# Side-chain replacements in a minibinder against a DinB-like protein

The target was a DinB-like domain-containing protein from Terriglobia.

Target sequence: MKDSIARFELIVKNAPHRLVDISEEAAALKPDPARWSKKEILGHLIDSASNNHQRIIRAQLAPVLEFPGYEQESWVKSNAYATQSWPDMVNLWLLLNRHLLHVVKAMPESVLANQLIIGGRPAVPLSALVVDYLRHVDNHLGQIFQAA

Starting binder: MKRLDDSFIDRYLELLANASEEEYLEVFAEYDEYLAENGYSPEDGLLDYDVGSGEAYFFPSDPDLR

Predicted starting complex, target first:
């Protein structure tokens, strides 16, 4: 978990500087009607942070947590990210992830083996949820930072 | 975006469930290989999968294949 925490610290430290350099116009641009804009991708990362915050907290309280999945495209639409300001979205993403980092650093090692059953699918340990969360953040940040 | 059959995300979760924490990076590489062997290479499009959503998606880079 220490290597994952170090990676998370670098993401939270460095990504906001690059995100704020993206203009509102560039962030809102859809490459085509079937693709997400950078704004929608960041909105998806905000949804990932909020859902996984609930899972990480709840999974520490019991050996097994059953929790629903979520509908990615419906969540991005219902959150109305398309009409929210880019700077406000960057700040929201940053503060959620600062808090998640604080939680992950504070949680005892004894809870890492606690199991999550998400959407009725095969159970995974809390350690896998955290490491996978960071992989997913990295992949989408790479997508946002890629030139058009 | 193309939502992949549930067998794809179930495979990912099973690989994670059977791995130790030190093996997770190897699981990610193994799973990316599995997706590529089934026609979902990151060179050909965007892959979006994670434990948190319980879903896997592929979106081809070539607009003519969408």
């Amino acid at each position: 978990m220490k290597d994952s925490i170090a990676r998370f610290e670098l993401i939270v430290k460095n990504a906001p500087h690059r995100l704020v350099d993206i203009s509102e116009e560039a962030a809102a641009l859809k490459p085509d009607p079937a693709r997400w804009s950078k704004k929608e991708i960041l909105g998806h990362l905000i949804d990932s942070a909020s859902n996984n915050h609930q899972r990480i907290i709840r999974a520490q309280l019991a050996p097994v947590l059953e929790f629903p999945g979520y509908e990615q495209e419906s969540w991005v639409k219902s959150n109305a990210y398309a009409t929210q300001s880019w700077p406000d979205m960057v700040n929201l993403w940053l503060l959620l992830n600062r808090h998640l980092l604080h939680v992950v650093k504070a949680m005892p090692e004894s809870v890492l083996a606690n199991q999550l059953i998400i959407g009725g699918r095969p159970a995974v340990p809390l350690s896998a949820l955290v490491v996978d969360y960071l992989r997913h953040v990295d992949n989408h940040l790479g997508q946002i930072f890629q030139a058009a | 975006m193309k939502r992949l059959d549930d067998s794809f995300i179930d495979r990912y979760l099973e690989l994670l469930a059977n791995a130790s924490e030190e093996e997770y990076l190897e699981v990610f590489a193994e799973y990316d290989e599995y997706l590529a062997e089934n026609g979902y290479s990151p060179e050909d499009g965007l892959l979006d999968y994670d434990v948190g959503s319980g879903e896997a998606y592929f979106f081809p880079s070539d607009p003519d294949l969408r």

All structures and binding outcomes here were computed, with no affinity measurements behind them.

## Step 1: L16I and E21D

Binder L16 grazed target V124, P125 and A128, while E21 hydrogen-bonded to the backbone of target M1. With L16I and E21D, the binder was a weaker predicted hit than the running best, still the starting design. I16 rested against A128, but D21 held no steady contact, perhaps because aspartate was too short.

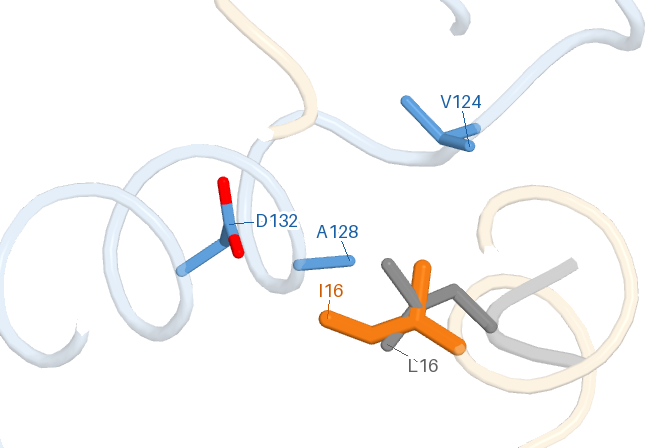
L16I by target V124, A128 and D132, with the old side chain gray, the new orange and target residues blue. Each close-up shows one of several predicted models, with close polar atoms joined by dashes; only those that persist from model to model count as bonds in the text.

## Step 2: D6E and Y24V

Binder D6 formed a salt bridge with target R121; Y24 lay against S127, A128 and V131, hydrogen-bonding to the first two. Set against the running best, the D6E/Y24V variant showed far inferior predicted binding. It could not be placed reliably. Losing tyrosine's ring and hydroxyl seemed the likelier cause.

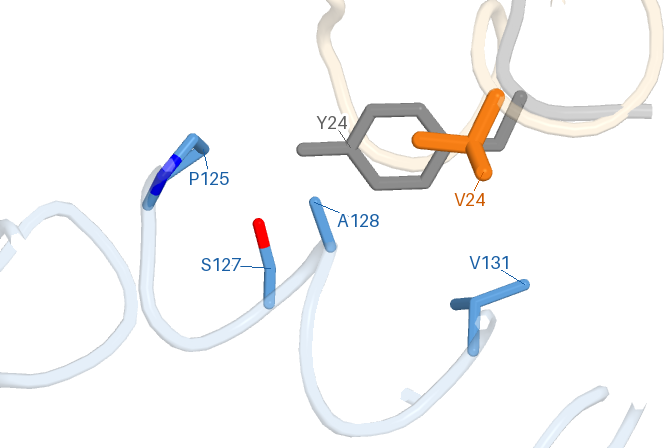
Y24V by target P125, S127, A128 and V131.

## Step 3: L13F and L25E

In the binder's first helix, L13 touched target R121, P122 and V124; in the second, L25 had no steady partner. Together, L13F and L25E improved predicted binding and were carried forward. F13 reached target I118 in place of V124, and E25 formed a salt bridge with target R7. Either the larger nonpolar surface or the charge pair could have helped.

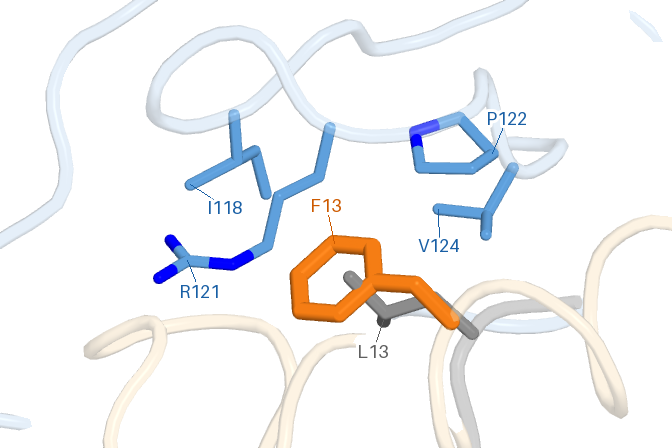
L13F by target I118, R121, P122 and V124.

## Step 4: E25Q and Y57H

Binder E25 held that new salt bridge, and Y57 leaned on target Q72 and E73. Given E25Q and Y57H, the binder was expected to bind better, and became the running best. Both new side chains only brushed the target, so the salt bridge appeared dispensable. The gain may have been indirect: binder F13, E14 and L16 picked up contacts with target V124, P122 and A128, respectively.

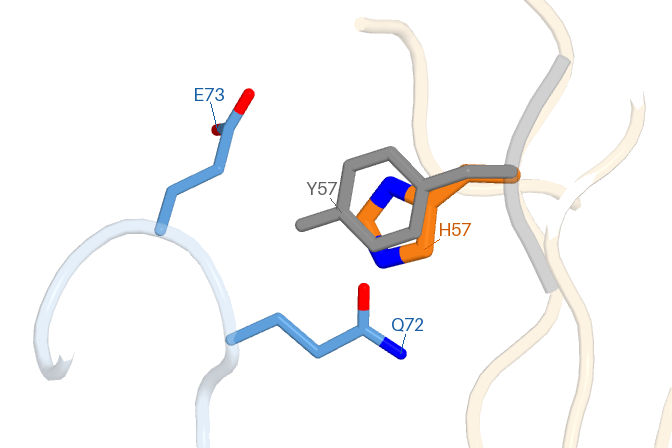
Y57H by target Q72 and E73.

## Step 5: E14R and D48A

Binder E14 touched target P122, and D48, on the first strand, hydrogen-bonded to target H44, H136 and H140. Carrying E14R and D48A, the binder fell far below the running best in predicted binding. No dependable complex emerged. Alanine could not bond to the histidines, although placing arginine near target R121 may also have hurt.

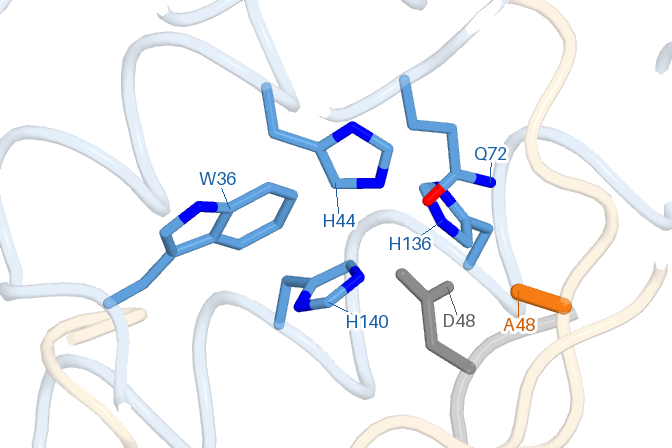
D48A, overlaid on the earlier pose, with target W36, H44, Q72, H136 and H140.

## Step 6: F13Q and G52N

Binder F13 covered target I118, R121, P122 and V124, while the loop residue G52 bonded through its backbone to target R55. The binder with F13Q and G52N was a far weaker predicted hit than the running best. Its placement was uncertain. Glutamine probably suited that largely nonpolar patch poorly, and the loop may have needed glycine's flexibility.

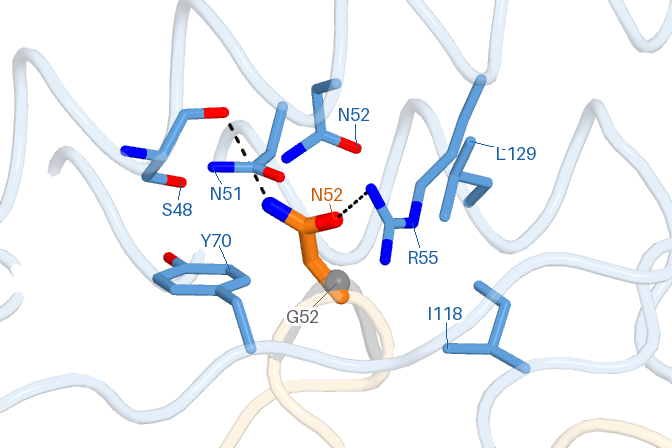
G52N by target S48, N51, N52, R55, Y70, I118 and L129.

## Step 7: D10Q and D48T

Binder D10 paired with target R121, and D48 with the three histidines. The D10Q/D48T variant was predicted to bind far worse than the running best. Q10 traded the salt bridge for contact with P122, and T48 bonded only to H140. New bonds elsewhere apparently did not compensate, and the broken histidine network was a plausible cause.

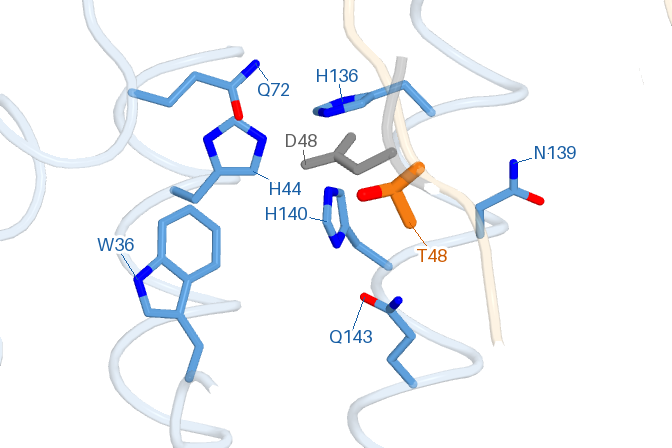
D48T by target W36, H44, Q72, H136, N139, H140 and Q143.

## Step 8: G52N and H57I

Binder G52 offered target R55 only its backbone, and H57 skimmed target Q72. Introducing G52N and H57I impaired predicted binding. The new asparagine bonded to target S48 and R55, and I57 met Q72, but binder F13, L16 and E21 each lost a contact. This milder loss suggested that G52N alone had not caused the collapse in step 6.

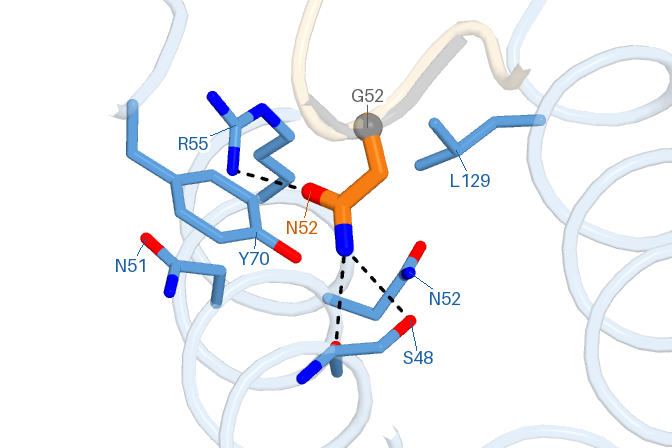
G52N by target S48, N51, N52, R55, Y70 and L129.

## Step 9: F28Y and D50Q

Binder F28 lay against target V131 and R135; D50 touched H136 and bonded to Q72, close to the like charge of target D132. Given F28Y and D50Q, the binder was expected to bind about the same, and the running best stayed. Y28 added a hydrogen bond to D132's backbone, and Q50 added bonds to target S48 and Y70. Binder Y12 lost its bond to R135, possibly offsetting these gains.

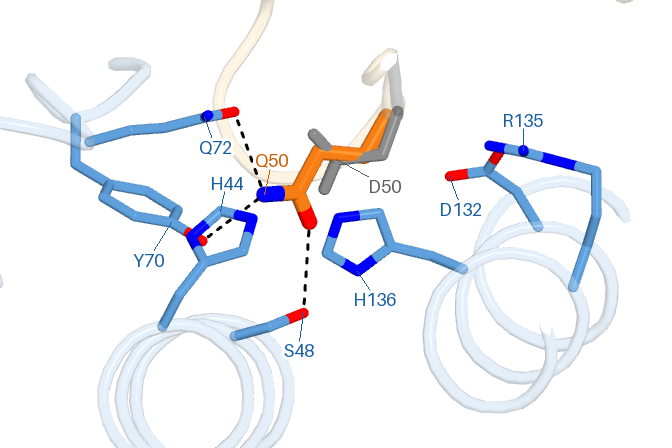
D50Q by target H44, S48, Y70, Q72, D132, R135 and H136.

## Step 10: F13I and F28L

The binder's F13 and F28 rings covered the target patches around P122 and V131, respectively. Carrying F13I and F28L, the binder greatly underperformed the running best in predicted binding. I13 lost I118 and V124, and L28 lost V131. Both stayed hydrophobic, so size and shape seemed to matter.

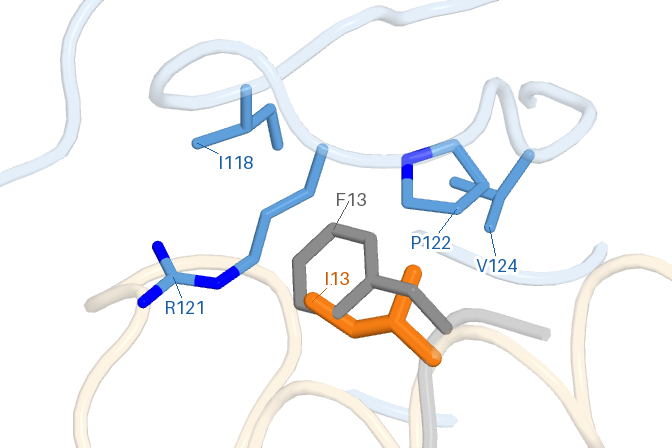
F13I by target I118, R121, P122 and V124.

## Step 11: M1R and D10I

Binder M1 touched target W36, and D10 formed its salt bridge with target R121. With M1R and D10I, the binder was a stronger predicted hit and became the running best. R1 kept W36, hydrogen-bonded to target Q72 and formed a salt bridge with E73, while I10 settled against P122. Both looked like good chemical matches, but their contributions could not be separated.

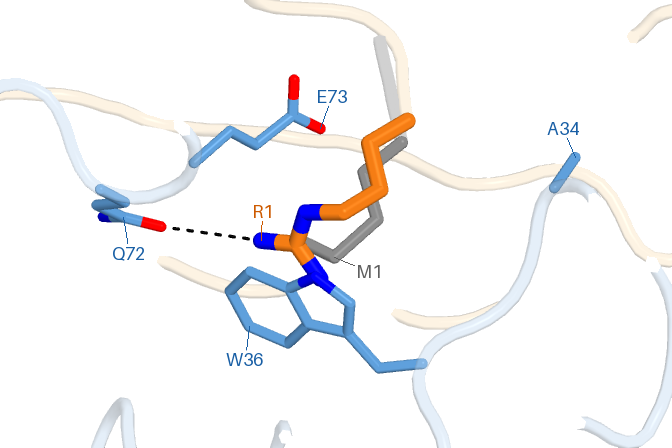
M1R by target A34, W36, Q72 and E73.

## Step 12: L46F and V51E

Binder L46 grazed target R35 and Q143; V51 nestled against L129 and D132, with a backbone bond to the latter. Against the running best, the L46F/V51E variant had far inferior predicted binding. Its position on the target was unresolved. A carboxylate between a leucine and an aspartate would likely be unfavorable.

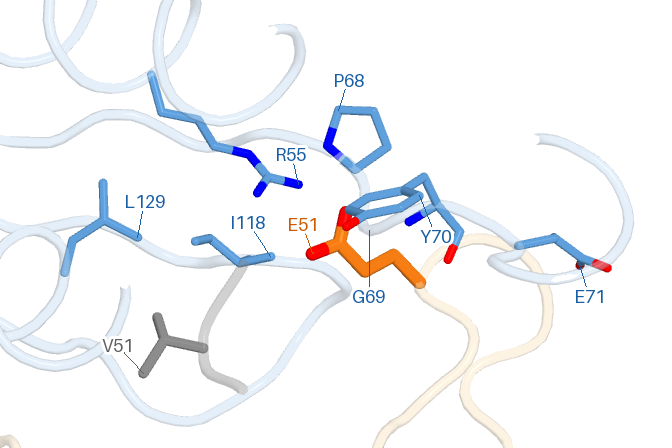
V51E, overlaid on the earlier pose, with target R55, P68, G69, Y70, E71, I118 and L129.

## Step 13: F13V and D50S

Binder F13 spanned the patch from target I118 to V124, and D50 touched target H136 near D132. Introducing F13V and D50S weakened predicted binding. S50 kept H136 and removed the like charge, but V13 reached only R121 and P122. Valine was probably too small.

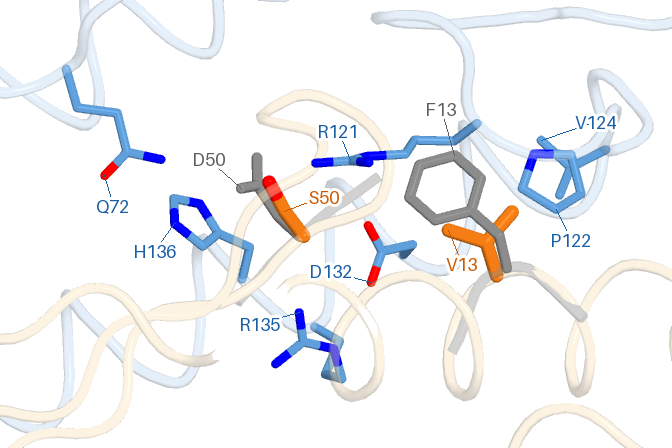
F13V and D50S by target Q72, R121, P122, V124, D132, R135 and H136.

## Step 14: F13E and L46M

Binder F13 sat on its largely nonpolar patch, and L46 lightly met target R35 and Q143. Given F13E and L46M, the binder was expected to bind far worse than the running best. The model gave no trustworthy arrangement. Even with target R121 nearby, a charge seemed a poor substitute for the ring.

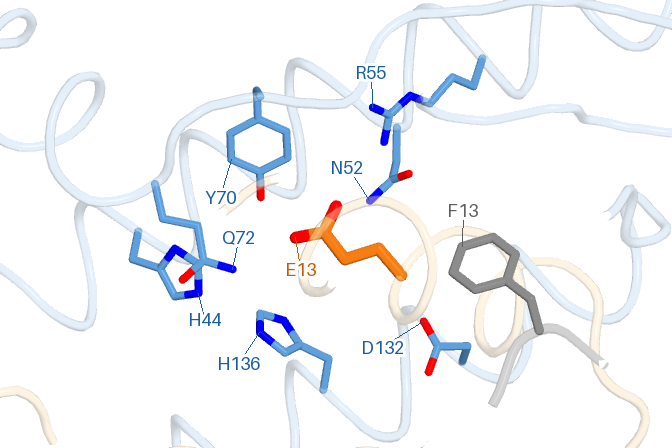
F13E, overlaid on the earlier pose, with target H44, N52, R55, Y70, Q72, D132 and H136.

## Step 15: D6Y and V51M

Binder D6 paired with target R121, and V51 fitted against target L129 and D132. Carrying D6Y and V51M, the binder trailed far behind the running best in predicted binding. Its docking was unreliable. The lost charge pair or crowding by the longer methionine could have been responsible.

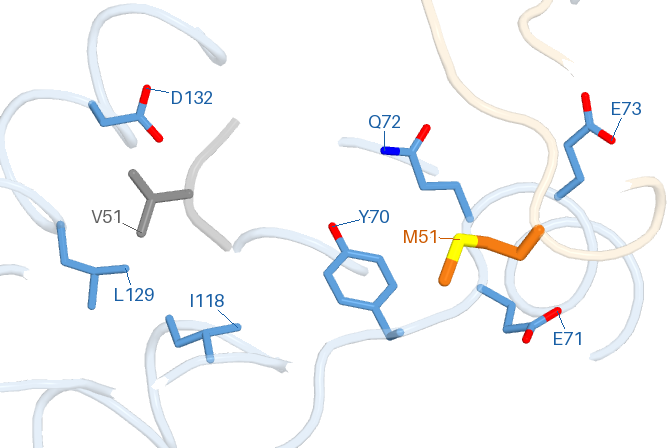
V51M, overlaid on the earlier pose, with target Y70, E71, Q72, E73, I118, L129 and D132.

## Step 16: D48T and H57E

Binder D48 bonded to the target's three histidines, while H57 brushed target Q72. With D48T and H57E, the binder was a far weaker predicted hit than the running best. T48 made only glancing contacts, and E57 brought a like charge near target E73, which no longer nestled against binder R1. Both replacements probably cost something.

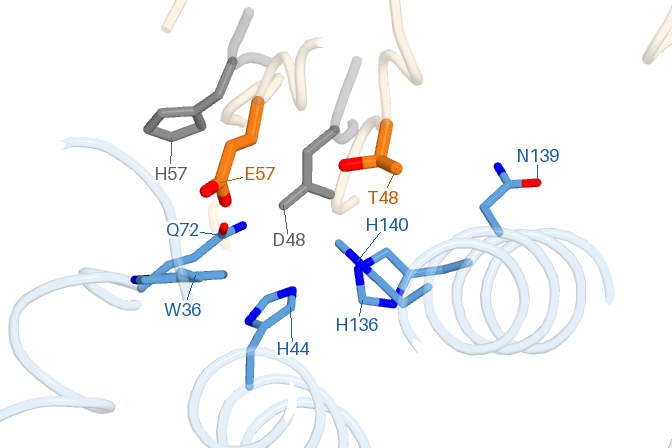
D48T and H57E by target W36, H44, Q72, H136, N139 and H140.

## Step 17: I10D and F13L

Binder I10 and F13 shared target P122, with F13 also covering I118, R121 and V124. The I10D/F13L variant, restoring both starting residues, showed far inferior predicted binding to that of the running best. D10 regained its salt bridge with R121, but L13 missed I118. Nonpolar coverage here appeared to be worth more than that charge pair.

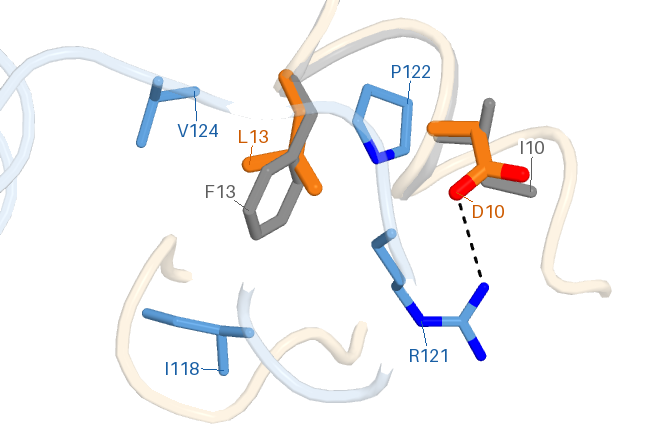
F13L and I10D by target I118, R121, P122 and V124.

## The best design and what the target wanted

The step 11 design, carrying M1R, D10I, L13F, L25Q and Y57H, was the best overall. Its modelled interface was confident, and it was predicted to bind far better than the start.

Final binder: RKRLDDSFIIRYFELLANASEEEYQEVFAEYDEYLAENGYSPEDGLLDYDVGSGEAHFFPSDPDLR

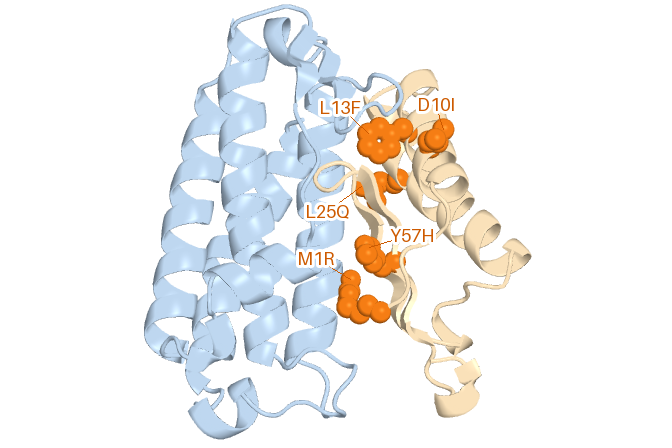
The final complex, target pale blue and binder pale orange, with side chains that differ from the start as orange spheres.

Because replacements came in pairs, individual roles remained inferences. The predictions favored phenylalanine at binder position 13 and isoleucine at 10, over the target patch around P122. They favored aromatic rings at 24 and 28 against the helix bearing V131, aspartate at 48 for the three histidines, and compact valine at 51 beside L129. Arginine at 1 suited target E73, and the best design retained D6 opposite R121 and glycine at 52.

The predictions argued against smaller or polar residues at binder position 13, loss of the carboxylate at 48, and acidic side chains at 51 or 57, near the target's own acids. Extra hydrogen bonds or salt bridges did not by themselves ensure better predicted binding.